The surface that the binder covers is a largely helical face of 4-carboxymuconolactone decarboxylase, a bacterial enzyme that takes part in the breakdown of aromatic compounds. Nonpolar side chains lie there among charged ones, many of them acidic, so a partner has both grease and charge to satisfy. The binder is a minibinder of 63 residues. Its poses and the effects of its edits were all computed, not measured, and are best read as reasonable estimates; whether any design really binds is unknown.

Target sequence (possibly one domain of the enzyme): MGEKFIEGLEVRKAVLGVEHVERSLNNANDFNMAMQELVTEYCWGEVWTRPGLERRERSLLNLAMITALNRPHELKLHVRGALNNGLSKEEIKEVFLQCAIYCGVPAAIDSFRTAQQVFDEMEENK
Starting binder: RIYPVPEGYNRYLYEAAGGSRRRFIEIHQRMVRLMRRAAEEAGSDRPLDDPAVVQRIAEEAAR

Predicted structure:
């Protein structure tokens, strides 16, 4: 057992990107340490590694849930993560269209804007 | 500048931490700082290409 933390660290890096995860760990302090421990092991090591859904499917779910919760900083991370997991811009568009119906048009529009920012940033870095 | 801990060292650091997630993160932070310092002192990333240098840094971080 005991190794879910290391497994979670590897999954987190693969989905959200090495640079982001390294920065997050480097910024950990006494105030937020417990959250870093929880996120790395419980989220990434325990849930994301379950065989019932693939990583790309979990990214689709996260985009929808984050849209409903209106968390734009997290959305930018997970749009990048979805692209890293092999989702296409078309698949991401379909998620946000679905969100317009079940979460509301304003939330979906914000998600479209946030995703466009990510796409533009990735093109500038090419 | 980001100096990622090489993939093969996560297990080493976790074992050095005695299975403690908090200790692992702290040791990980020390290793990153030591790697950054080594690159800055040399004026290049070249020292980090040497496995013996990285191993020494990992051992120091774990102390």

On the target, Phe5, Ile6, Leu9, Leu25 and Met33 offer nonpolar surface, Glu10, Glu19, Glu22, Glu37 and Glu41 carry negative charge, and Lys13 and Arg23 carry positive charge. The starting binder was the first template. The model could not place it reliably, so its contacts cannot be stated. Each design edited the current template, and replaced it only if predicted to bind better.

The first design carried E7K, which turned an acidic side chain in the binder's first helix into a basic one. Against the target, E7K made for an essentially unchanged binder, by prediction, and the template stayed. Neither version had a dependable pose, so the contacts cannot say why a full reversal of charge mattered so little.

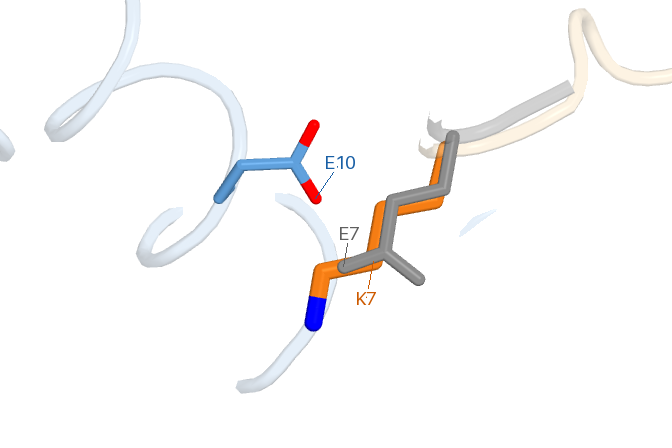
The target bound by the E7K variant, predicted to associate as readily as the running best, with the old side chain in gray, the new one in orange and the target's Glu10 in blue. Throughout, dashed lines are the polar contacts of just the one model drawn; only those that persist from model to model count as bonds in the text.

The next design combined E7L + R21H + R36L, replacing an acid in helix 1 and two arginines in helix 2. The edits were predicted to destabilize the complex with the target, and the template was kept. All three removed or weakened a charge, but with no reliable contacts before or after, the loss cannot be assigned to any one of them.

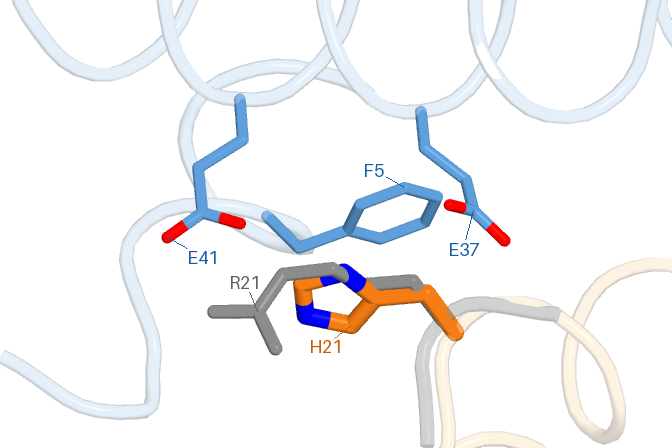
The target bound by the E7L + R21H + R36L variant, predicted to associate less readily than the running best, in a close-up of R21H with the target's Phe5, Glu37 and Glu41.

R22F + F24M came next, both in helix 2: a basic side chain became aromatic, and an aromatic one became flexible and aliphatic. With these edits, the binder was expected to end up binding worse, and it was set aside. The pose was again too uncertain to show which change did the harm.

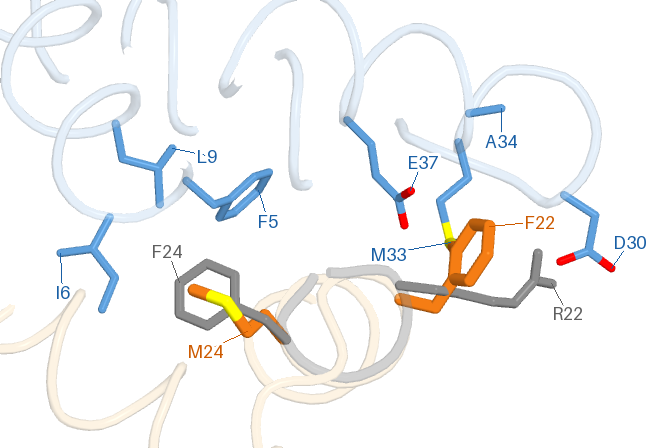
The target bound by the R22F + F24M variant, predicted to associate less readily than the running best, in a close-up of both edits with the target's Phe5, Ile6, Leu9, Asp30, Met33, Ala34 and Glu37.

P4H replaced a proline in the loop before helix 1 with a polar, aromatic histidine. The modelled interaction between the target and the P4H variant was unaffected, and the template did not change. No trustworthy contacts were available to explain this tolerance.

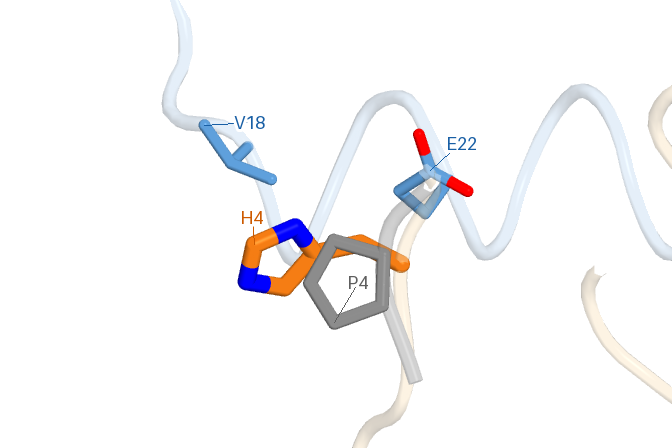
The target bound by the P4H variant, predicted to associate as readily as the running best, in a close-up with the target's Val18 and Glu22.

R22Y returned to binder position 22, this time alone, exchanging arginine for an aromatic side chain with a hydroxyl group. Affinity for the target was predicted to decrease, and the edit was dropped. Tyrosine can still form hydrogen bonds but lacks arginine's positive charge, which may be what was missed; the unresolved pose could not confirm it.

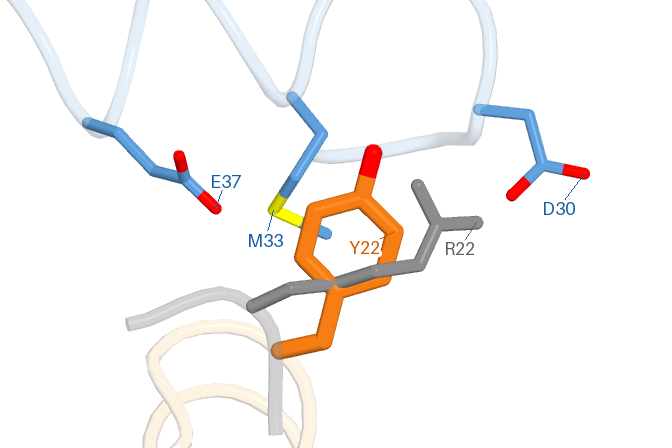
The target bound by the R22Y variant, predicted to associate less readily than the running best, in a close-up with the target's Asp30, Met33 and Glu37.

P4R put a long, positively charged side chain at loop position 4. Against the target, P4R made for a binder predicted to be much the same as before, so the template stood. Like histidine at this position, arginine brought no predicted gain, and the contacts remained unknown.

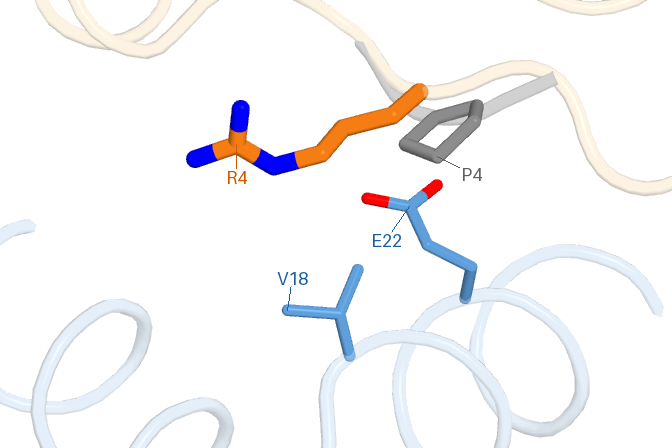
The target bound by the P4R variant, predicted to associate as readily as the running best, in a close-up with the target's Val18 and Glu22.

Q29R, in helix 2, replaced a neutral amide with a larger, charged side chain. The edit was predicted to destabilize the complex with the target, and it was not carried forward. Greater size or the added charge could be responsible, but no reliable pose separated the two.

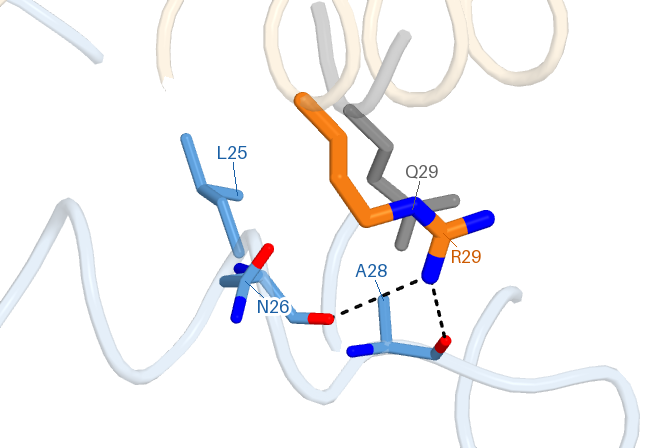
The target bound by the Q29R variant, predicted to associate less readily than the running best, in a close-up with the target's Leu25, Asn26 and Ala28.

E7Y + I25K + V32I joined an aromatic side chain in helix 1 to a lysine and a slightly larger aliphatic residue in helix 2. The binder was expected to end up binding worse, and the template remained. I25K was the sharpest change in character, from nonpolar to charged, but the three edits were never separated and their contacts were unresolved.

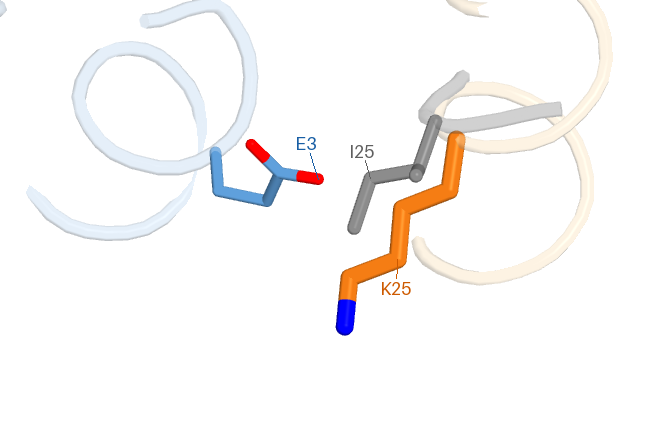
The target bound by the E7Y + I25K + V32I variant, predicted to associate less readily than the running best, in a close-up of I25K with the old binder laid onto the new pose and the target's Glu3 drawn.

N10D changed a neutral amide in helix 1 to an acid of nearly the same size. The modelled interaction between the target and the N10D variant benefited, and this design became the template. It also had a pose that could be trusted: the binder's Asp10 lay against the target's Leu9 and formed a salt bridge with Lys13, though Glu22, of like charge, was close by. The attraction to Lys13 probably outweighed that repulsion.

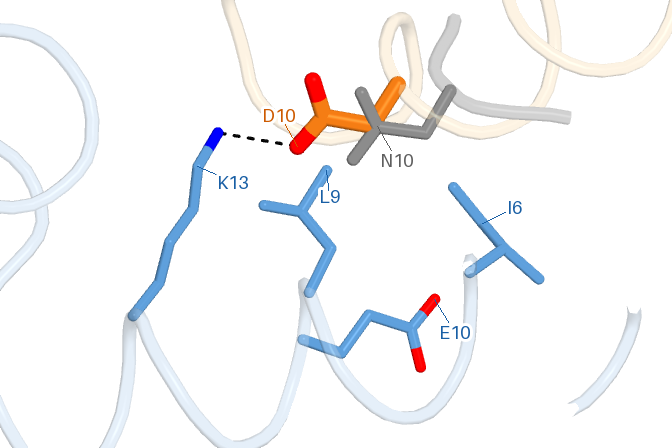
The target bound by the N10D variant, predicted to associate more readily than the running best, in a close-up with the target's Ile6, Leu9, Glu10 and Lys13.

D10N + R22K + I25V made three modest substitutions, one in helix 1 and two in helix 2. Affinity for the target was predicted to decrease by a large margin, and the template was retained. In that template, Asp10 paired with the target's Lys13, Arg22 touched Met33, and Ile25 nestled among Phe5, Leu25 and Met33. The new pose was unreliable. Losing the charge opposite Lys13 probably contributed, but the shares of the other edits are unknown.

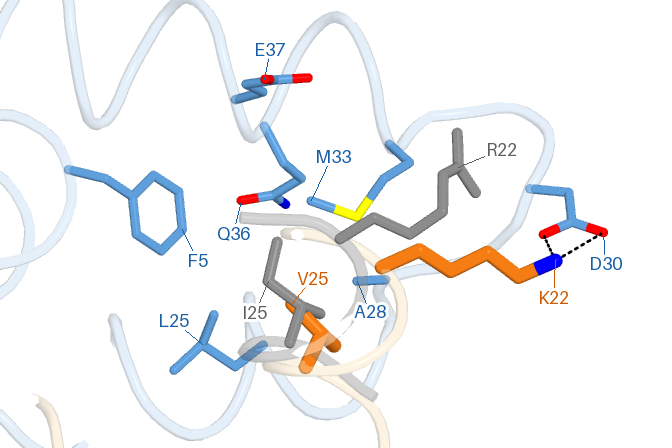
The target bound by the D10N + R22K + I25V variant, predicted to associate less readily than the running best, in a close-up of I25V and R22K with the target's Phe5, Leu25, Ala28, Asp30, Met33, Gln36 and Glu37.

R22F tested phenylalanine at binder position 22 by itself. Against the target, R22F made for a worse binder, by prediction, and was left behind. The template's Arg22 had rested against the target's Met33, a contact that a nonpolar ring might have been expected to keep, yet the pose became uncertain. As with tyrosine, the loss of positive charge is a plausible reason.

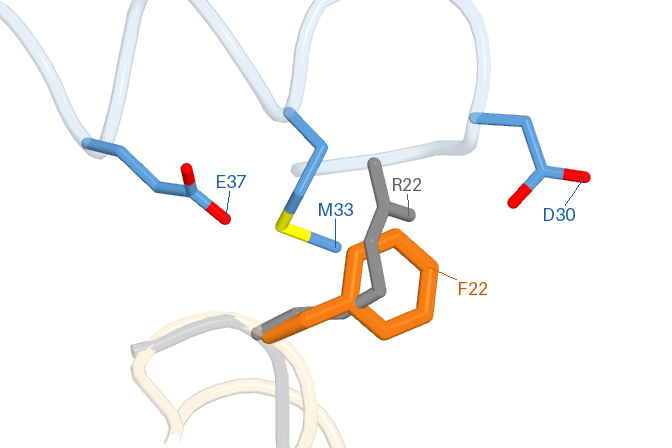
The target bound by the R22F variant, predicted to associate less readily than the running best, in a close-up with the target's Asp30, Met33 and Glu37.

F24L + I25S + Q29I altered three helix 2 positions, trimming an aromatic residue, making an aliphatic one small and polar, and making an amide nonpolar. The edits were predicted to destabilize the complex strongly, and the template stayed in place. Before them, Phe24 touched the target's Phe5 and Leu9, Ile25 met Phe5, Leu25 and Met33, and Gln29 hydrogen-bonded to the backbone of Leu25 and Ala28. Serine and isoleucine were probably poor replacements for those last two roles, though the edits were not isolated.

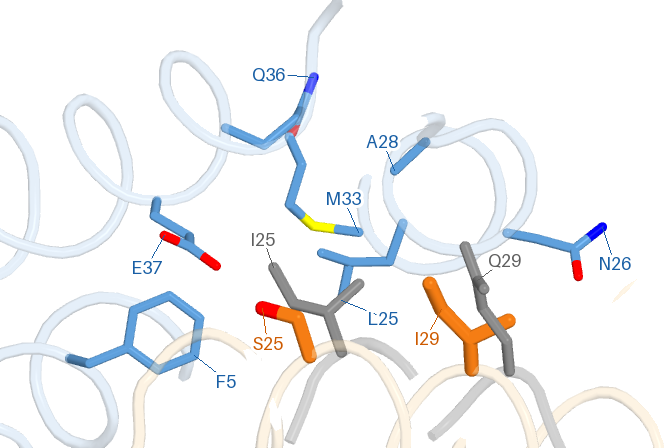
The target bound by the F24L + I25S + Q29I variant, predicted to associate less readily than the running best, in a close-up of I25S and Q29I with the target's Phe5, Leu25, Asn26, Ala28, Met33, Gln36 and Glu37.

P4I + V32T paired a larger aliphatic side chain in the loop with a small hydroxyl-bearing one in helix 2. The binder was expected to end up binding better, and it became the template. Pro4 had met only the target's Glu22; Ile4 also reached Val18 and Glu19. Val32 had touched Asn26, whereas Thr32 hydrogen-bonded to it. Ile2 and the backbone of Val5 gained contacts with Glu22, while Arg11 lost its contact with Ile6. Both edits seem suited to their neighbors, but the gain belongs to the pair.

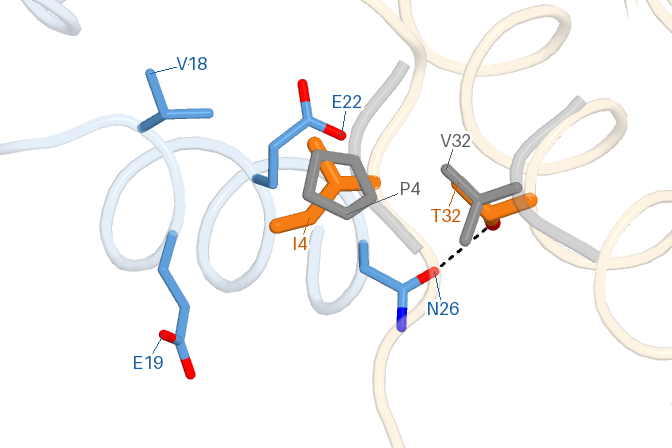
The target bound by the P4I + V32T variant, predicted to associate more readily than the running best, in a close-up of both edits with the target's Val18, Glu19, Glu22 and Asn26.

R21P replaced a long basic side chain in helix 2 with a compact, uncharged proline. The modelled interaction between the target and the R21P variant benefited, and the design was carried forward. This came despite the loss of Arg21's salt bridge with the target's Glu41; Pro21 kept the contacts with Phe5 and Glu37. Arg11 regained Ile6, while Tyr14 lost Gly2. These exchanges do not clearly explain the improvement.

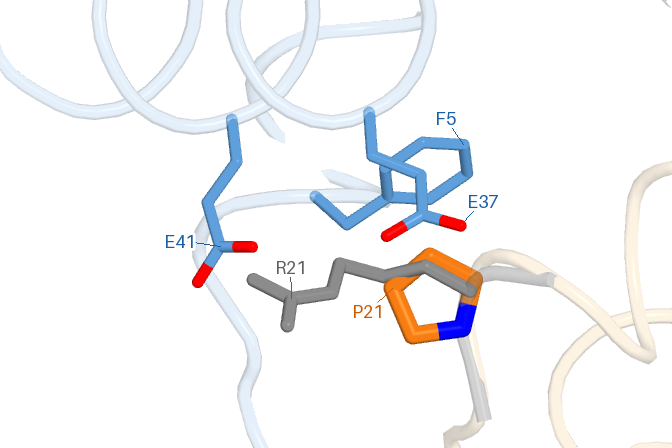
The target bound by the R21P variant, predicted to associate more readily than the running best, in a close-up with the target's Phe5, Glu37 and Glu41.

I2F + E7S + F24L enlarged a nonpolar loop residue, swapped an acid in helix 1 for a small hydroxyl-bearing residue, and trimmed an aromatic one in helix 2. Affinity for the target was predicted to increase, and this design became the template. Ile2 had touched the target's Glu19, Glu22 and Arg23; Phe2 touched Glu22, Arg23 and Asn26. Glu7 had made no lasting contact, but Ser7 hydrogen-bonded to Lys13. Leu24 kept Phe5 and gave up Leu9. The new bond at Ser7 may have helped, but no edit was tested alone.

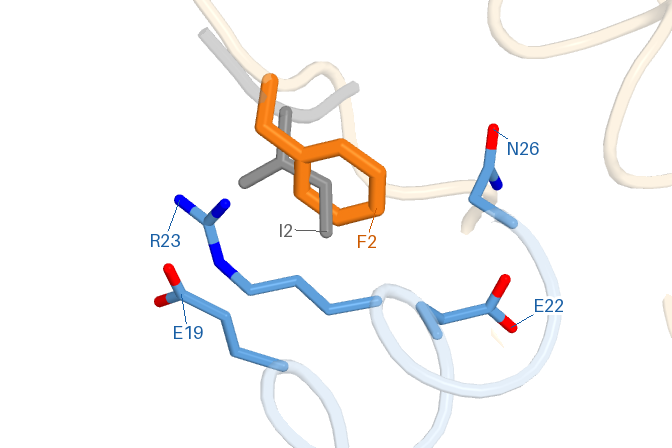
The target bound by the I2F + E7S + F24L variant, predicted to associate more readily than the running best, in a close-up of I2F with the target's Glu19, Glu22, Arg23 and Asn26.

D10L + R22P removed one charge from each helix, putting leucine in helix 1 and proline in helix 2. Against the target, the pair made for a far worse binder, by prediction, and the template was kept. Asp10 lost its salt bridge with the target's Lys13, and Arg22 lost one with Asp30. Leu10 touched Ile6 and Leu9, and Pro22 touched Met33 and Glu37, but the pose shifted and Arg11 lost its salt bridge with Glu10. Nonpolar contact probably did not repay the lost charge pairs.

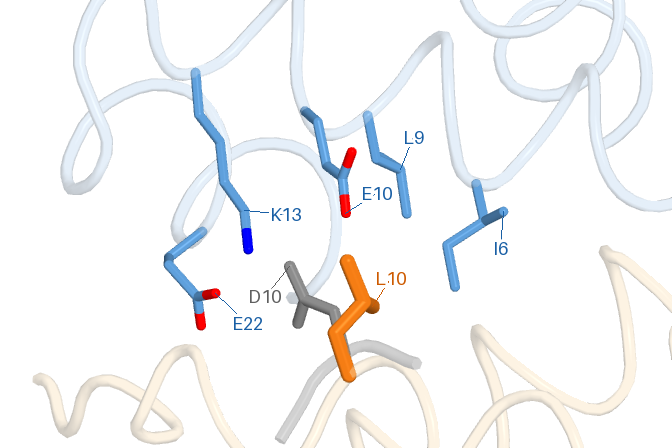
The target bound by the D10L + R22P variant, predicted to associate less readily than the running best, in a close-up of D10L with the target's Ile6, Leu9, Glu10, Lys13 and Glu22.

The best design overall was therefore the one completed by I2F + E7S + F24L, which also carried N10D, P4I, V32T and R21P. It was predicted to bind far better than the starting binder, in a pose the model placed with confidence.

Final binder: RFYIVPSGYDRYLYEAAGGSPRRLIEIHQRMTRLMRRAAEEAGSDRPLDDPAVVQRIAEEAAR

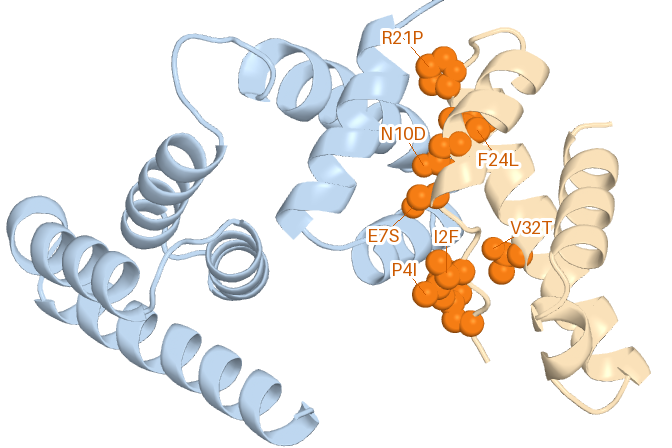
The whole final complex, with the target in pale blue, the binder in pale orange and the side chains that differ from the start as orange spheres.

What this target wants, as far as the predictions go, is a binder that matches its charges while filling its nonpolar surface. The clearest case is binder position 10, where an acid is favored opposite Lys13: N10D helped alone, and both designs that removed the acid fared far worse, though in company with other edits. Position 22 favors arginine, which can pair with Asp30; phenylalanine and tyrosine each cost predicted affinity when tried alone, and lysine and proline appeared only in losing combinations.

Position 25 appears to need an aliphatic side chain of isoleucine's size against Phe5, Leu25 and Met33, since lysine, valine and serine all came with losses, but never alone. Position 29 favors glutamine, whose side chain bonds to the target's backbone; arginine there was unfavorable by itself. In the loop, nonpolar residues at positions 2 and 4 are favored, with histidine and arginine at position 4 merely neutral. Threonine at 32 and serine at 7 offer hydrogen bonds to Asn26 and Lys13, but their separate value is untested. Leucine at 24 sat in both a losing and a winning combination, so its effect depends on context or is small.

Arg11, Tyr14 and His28 also make contacts in the final pose, but were never varied. The predictions advise against giving up a well-placed charge for grease, yet not every salt bridge is worth keeping: proline at 21 was favored even though it lost one.